Mutations in a nanobody against a DUF952 domain-containing protein

Target, a DUF952 domain-containing protein from Halobacteria: MAYIAHILAPADWETFEQTEEYRPASLDEQGFVHCSKLGQIVVVADVAHAHRDEWVLLLLDESRLEAPVRYETNEDGGSSFPHVYGPLTLDAVVDSFDFERDQTGFRLPEGLLNYESVR

Starting nanobody, numbered sequentially along the chain: EVQLQASGGGLVQAGGSLRLSCAASGSNPRLYVTAWYRQSPGKERELVAKSYLGRPTYADSVKGRFTISNDAAKNTVDLQMNSLKPEDTAVYYCNARATSYSGGRFIEEDVWGQGTQVTVSS

Predicted structure:
């Protein structure tokens, strides 16, 4: 199983659940949705998501995404990240978790430990 | 760059216990896969214990005697070894897959620590 993850605001998740399609600003501005491999989640959260304490973490099955997924890096020597070139659809969402920062930082939700990814 | 430092080896009598520790340093790394391997003279390095996102697995020869655990506050992965046998004598190596952010970029590394000798006398 190739799982990837996406972090979004709770209000955006509510909208995604209702409309069954997710089109963040990055899709219009850059052409893709930013996602992470499971080992990248916490570092990405610490760097890019520390301005809030409460997020939603989506677990996506890469094989259920209709849009192409490309593993790309933004700089020499950096790790690659899964970029989804199209909107996310609800049928690709395997699970969702409250994803919160406390005084010690972000930690992976315990329920995520039930999933093992090849990436 | 991420570095791993293993410690806690030594000489112990059969039936005794040791706790190995593997500390990660450099670039505030996040360890998401950690493992302990061991190597006896003349043999290939073998997996002893692995933790994937906190889910442990063990070689059959050590199940029930060894416990792998992570300490996120200390950024360490430990191997508690109980009921030690002479057959457990080996150089023990820690290994980790780590993600870090340094120099404006995200880095993933597969890193090995230097070995620590465990000797179990009968």
């Amino acid at each position: 199983m190739a799982y990837i993850a996406h972090i979004l605001a709770p209000a955006d998740w509510e909208t995604f659940e209702q409309t069954e399609e997710y089109r963040p600003a990055s899709l219009d501005e850059q052409g893709f949705v930013h996602c992470s491999k499971l080992g990248q989640i916490v570092v990405v959260a610490d760097v890019a998501h520390a301005h809030r304490d409460e997020w939603v973490l989506l677990l996506l099955d890469e094989s259920r995404l209709e849009a192409p997924v490309r593993y790309e890096t933004n700089e020499d020597g950096g790790s690659s990240f899964p970029h989804v070139y199209g909107p996310l659809t609800l049928d690709a969402v395997v699970d969702s978790f409250d994803f919160e920062r406390d005084q010690t930082g972000f930690r992976l939700p315990e329920g995520l430990l039930n999933y093992e990814s090849v990436r | 760059e991420v570095q791993l430092q293993a410690s806690g080896g030594g000489l112990v009598q059969a039936g005794g216990s040791l706790r190995l520790s593997c500390a990660a340093s450099g670039s505030n790394p996040r360890l998401y896969v950690t493992a302990w391997y061991r190597q006896s003279p003349g043999k290939e390095r073998e997996l002893v214990a692995k933790s994937y996102l906190g889910r442990p697995t063990y070689a059959d020869s050590v199940k029930g005697r060894f416990t792998i655990s992570n300490d996120a506050a200390k950024n360490t992965v430990d191997l508690q070894m109980n009921s030690l046998k002479p057959e457990d004598t080996a150089v023990y190596y820690c290994n980790a897959r780590a993600t870090s952010y340094s120099g404006g970029r995200f880095i993933e590394e597969d890193v090995w620590g230097q070995g620590t000798q465990v000797t179990v006398s009968s």

All structures and binding outcomes here were computed predictions, not measurements.

1. The first candidate, Tyr52 to Ile with Phe106 to Leu, was predicted to be less able to bind. In CDR2, Tyr52 had lain against target Glu116 and hydrogen-bonded to the Ser117 backbone. In CDR3, Phe106 had rested on the target's Val43, Val44, Val47 and Phe81. The variant could not be placed reliably, and neither mutation could be blamed alone.

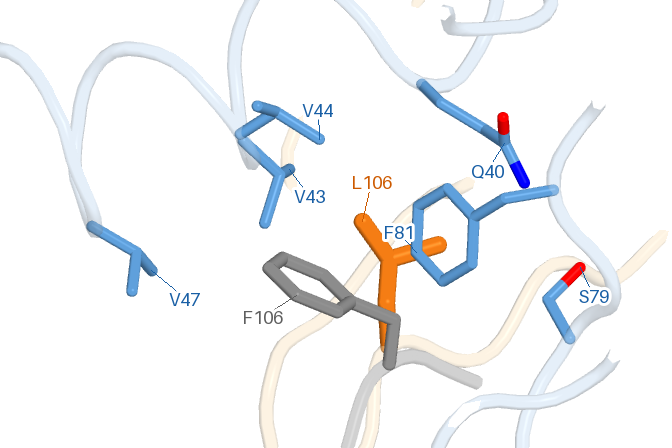
Phe106 to Leu near target Val43, Val44, Val47 and Phe81, with the old side chain gray, the new one orange and target residues blue. Throughout, dashed lines are the polar contacts of just the one model drawn; some don't hold up in repeat predictions, and the text doesn't count them.

2. With Tyr52 to Arg, the target was expected to be held about as tightly. The arginine gave up the tyrosine's contacts with target Glu116 and Ser117 and only brushed Arg119, suggesting that those contacts mattered little. The starting design remained the incumbent.

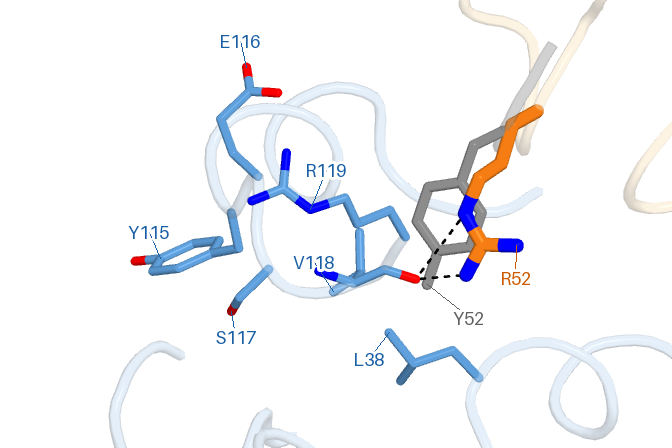
Tyr52 to Arg near target Glu116, Ser117 and Arg119.

3. Carrying Glu108 to Arg, the nanobody was predicted to bind far less readily. This CDR3 glutamate had formed a salt bridge with target Lys37 and leaned on Ser79. No dependable pose emerged, but reversing the charge would remove the bridge and could add repulsion.

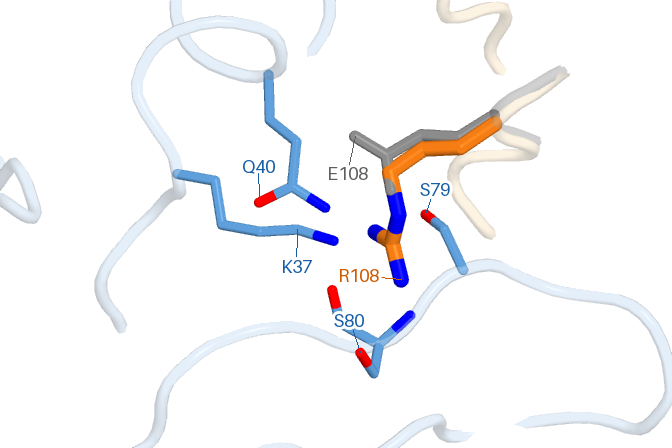
Glu108 to Arg, laid onto the earlier design's pose, near target Lys37 and Ser79.

4. Thr99 to Trp, in CDR3, loosened the predicted grip. The threonine had hydrogen-bonded to the backbone of target Gly39 and touched Val43. The variant's placement was uncertain, though so large a ring may have lacked room against this helix.

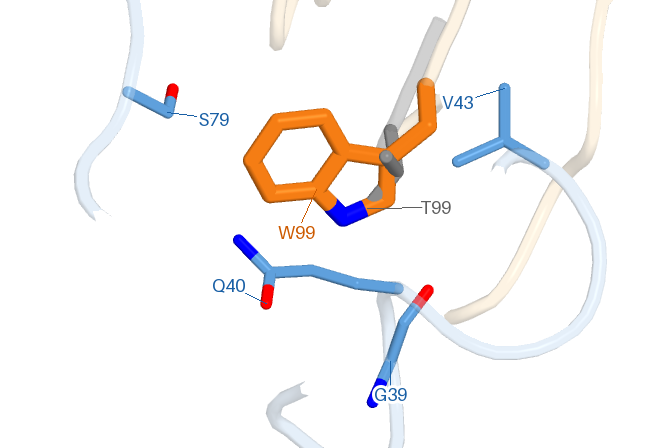
Thr99 to Trp near target Gly39, Gln40 and Val43.

5. The Tyr101 to Ile variant was modelled as much less able to bind. The CDR3 tyrosine had covered target Val47, and its replacement yielded no trustworthy pose. Since isoleucine is also hydrophobic, the ring's reach or flat shape was probably what counted.

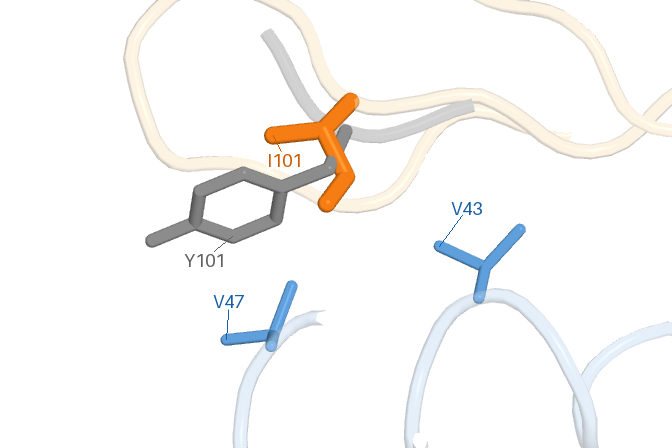
Tyr101 to Ile near target Val43 and Val47.

6. Were Glu108 to Phe adopted, the predicted hold would be far weaker. Again the binding position was unresolved. A neutral ring had fared as poorly as a positive charge, pointing to what both removed: the carboxylate that paired with target Lys37.

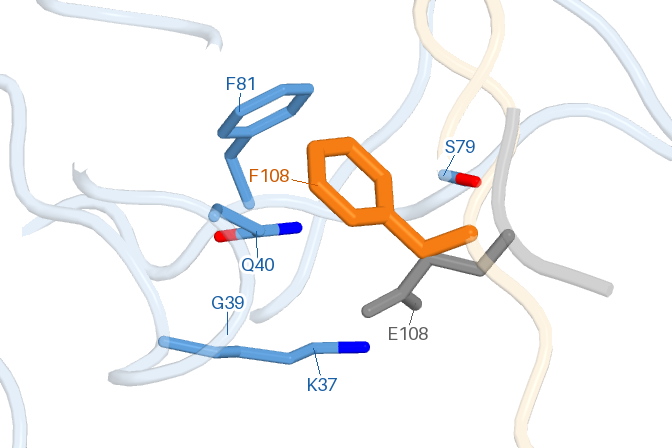
Glu108 to Phe near target Lys37, Gln40 and Ser79.

7. With Arg30 to Tyr, in CDR1, the nanobody was predicted to bind far more readily. The arginine had lain on target Val42 and Val43 and formed a salt bridge with Asp46. Tyrosine kept both valine contacts without the bridge. An aromatic face apparently suited this nonpolar patch better than a flexible, charged chain, which is costly to immobilize and strip of water. This candidate became the incumbent.

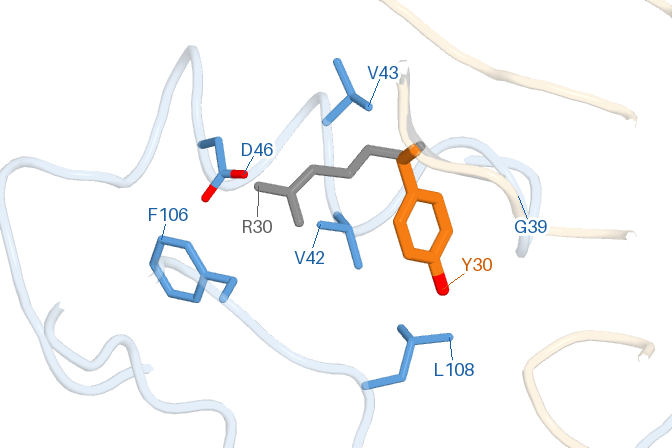
Arg30 to Tyr near target Val42, Val43 and Asp46.

8. The incumbent was altered by Leu53 to Phe and Thr99 to Leu, and its computed grip slackened. In CDR2, Phe53 retained the leucine's contacts with target Leu38 and Leu108 and added Gly39 and Leu113. Leu99 touched target Gln40 as well as Val43 but lost the hydrogen bond to Gly39. Broader contact had not helped, although the two mutations' effects could not be separated. Neither was kept.

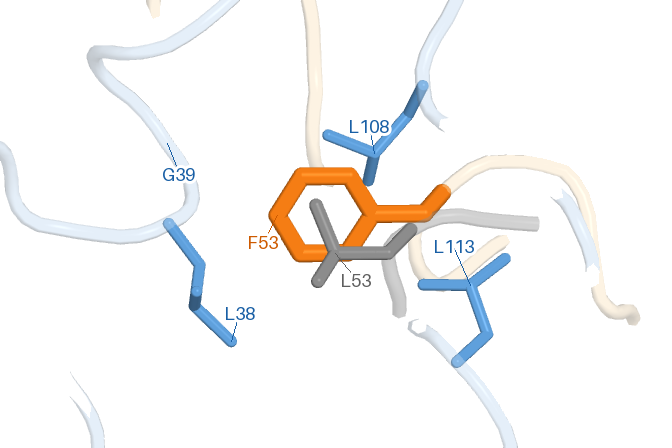
Leu53 to Phe near target Leu38, Gly39, Leu108 and Leu113.

9. Tyr32 to Phe with Thr99 to Ile was expected to leave the nanobody about as able to bind. In CDR1, Phe32 sat on target Gly39 as the tyrosine had. Ile99 kept target Val43 and traded the Gly39 hydrogen bond for contact with Gln40, while binder Arg55 lost its bond to the target's Leu113 backbone. Neither bond seemed indispensable, and the incumbent stood.

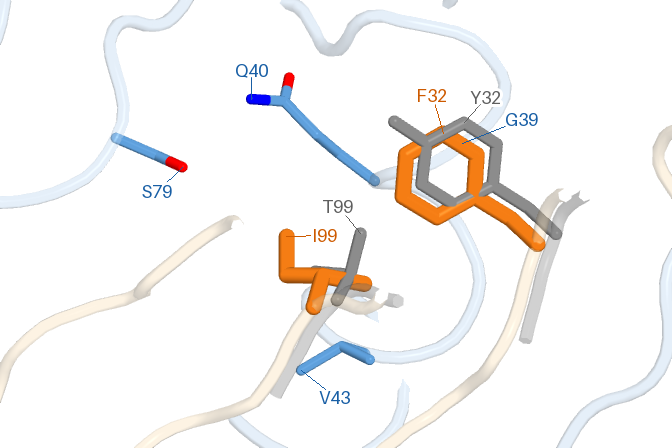
Thr99 to Ile and Tyr32 to Phe near target Gly39, Gln40 and Val43.

10. With Thr99 to Asn, the target was predicted to be held more tightly. Asparagine preserved the hydrogen bond to target Gly39 and the contact with Val43 while also reaching Gln40, although binder Glu108 stopped leaning on target Ser79. Leucine and isoleucine had reached Gln40 only without the bond, so the compact amide plausibly benefited from doing both. This became the incumbent.

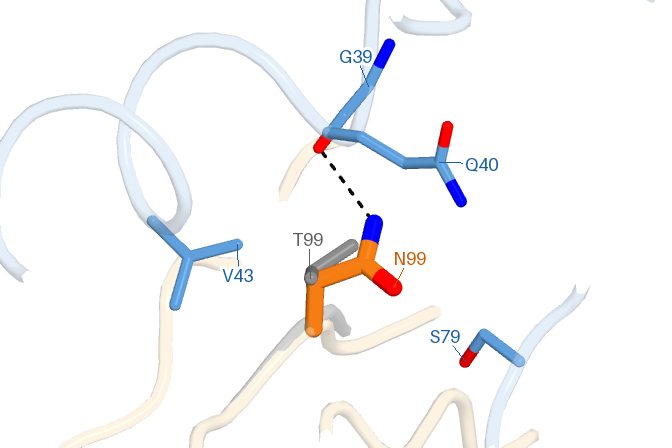
Thr99 to Asn near target Gly39, Gln40 and Val43.

11. Bearing Tyr101 to Pro, the nanobody bound far less readily in the model. Where tyrosine had rested on target Val47, proline merely grazed Val43 and Val47. Proline may also have bent the loop, but the similar result with isoleucine suggested that losing the aromatic ring was the shared cause.

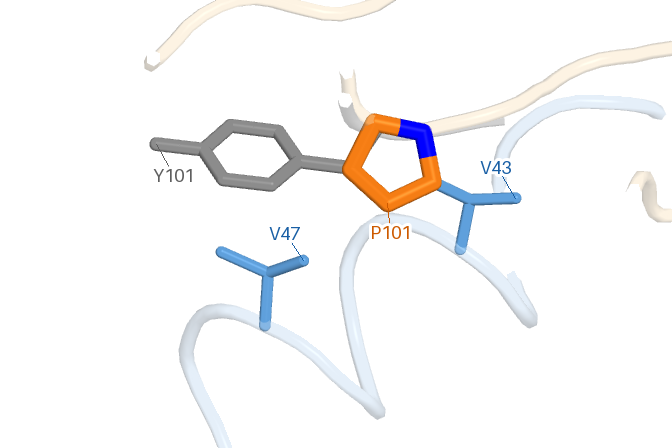
Tyr101 to Pro near target Val43 and Val47.

12. Phe106 to Leu, this time alone, greatly loosened the predicted grip. Leucine kept the backbone hydrogen bonds to target Ser79, still touched Val43 and Phe81, and gained Gln40, but lost Val44 and Val47. The salt bridge from binder Glu108 to target Lys37 also disappeared. The smaller side chain apparently underfilled this hydrophobic site and may have unsettled the neighboring loop.

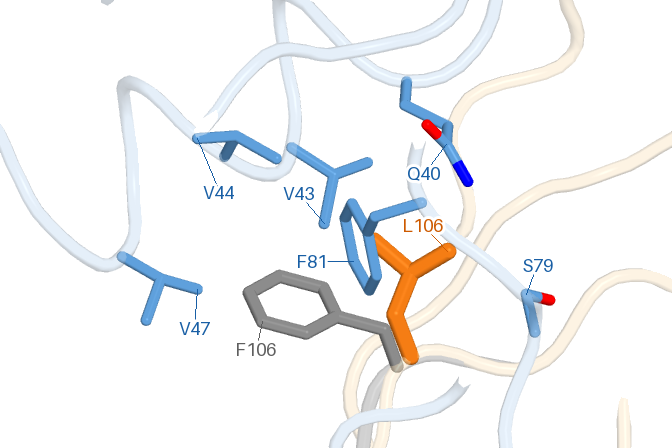
Phe106 to Leu near target Gln40, Val43, Val44, Val47, Ser79 and Phe81.

13. Asn28 to Thr in CDR1, with Ser102 to Glu in CDR3, was predicted to leave the nanobody less able to bind. Neither position made steady contact with the target before or after, so the contacts offered no explanation. The pair was dropped.

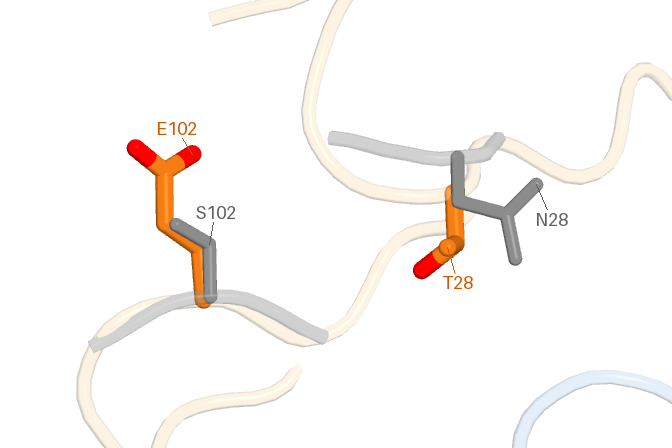
Asn28 to Thr and Ser102 to Glu, with no target residue close enough to draw.

14. With Asn28 to Thr and Pro29 to Val, a tighter hold was expected. Neither CDR1 position had made steady contact before. Now Thr28 lightly touched target Val43, Asp46 and Val47, Val29 grazed Val43, and binder Tyr30 gained contact with target Leu108. The loop may have settled more favorably against the target, though neither mutation was tested alone. Both entered the incumbent.

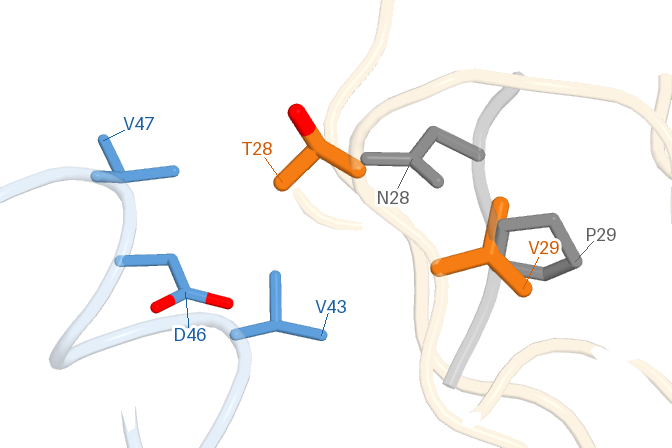
Asn28 to Thr and Pro29 to Val near target Val43, Asp46 and Val47.

15. Given Thr28 to His and Tyr32 to Asn, the nanobody was predicted to bind far less readily. His28 made fuller contact with target Val47, and Asn32 still met Gly39. However, binder Leu53 lost target Leu38 and Leu108, and binder Asn99 lost target Gln40. Either mutation could have shifted the fit and undone that packing, and both were discarded.

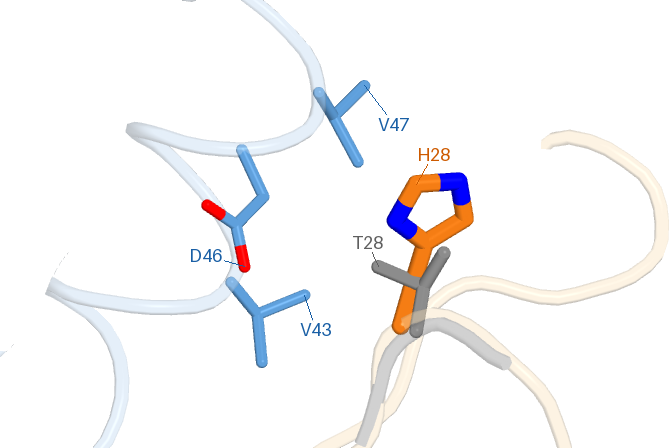
Thr28 to His near target Val43, Asp46 and Val47.

The best design was candidate 14, which combined Asn28 to Thr, Pro29 to Val, Arg30 to Tyr and Thr99 to Asn. It had a confidently modelled interface and was predicted to bind far better than the starting nanobody.

Final sequence: EVQLQASGGGLVQAGGSLRLSCAASGSTVYLYVTAWYRQSPGKERELVAKSYLGRPTYADSVKGRFTISNDAAKNTVDLQMNSLKPEDTAVYYCNARANSYSGGRFIEEDVWGQGTQVTVSS

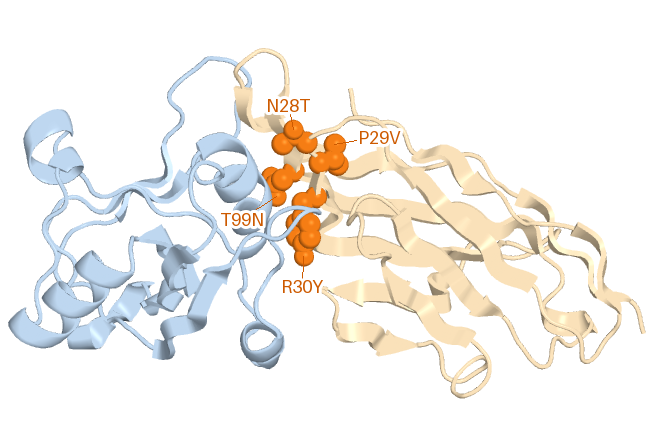
The whole final complex, with the target pale blue, the binder pale orange and side chains that differ from the start as orange spheres.

The predictions favored aromatic side chains along the target's valine-rich helix: Tyr30 on Val42 and nearby Leu108, Tyr101 on Val47, and Phe106 among Val43, Val44, Val47 and Phe81. Among polar residues, they favored an acid at binder position 108 for target Lys37 and a compact amide at 99 for the Gly39 backbone and Gln40. Binder Thr28 and Val29 were favored as a pair. The best design also kept a ring at 32 against target Gly39 and Leu53 against target Leu38 and Leu108, though neither position was varied alone, while position 52 tolerated arginine.

The predictions argued against aliphatic replacements for the rings at binder positions 101 and 106, removal of the charge at 108, and tryptophan at 99. Salt bridges had to be judged by site: the one to target Lys37 appeared worth protecting, whereas the one to Asp46 was better exchanged for an aromatic ring on the neighboring valines.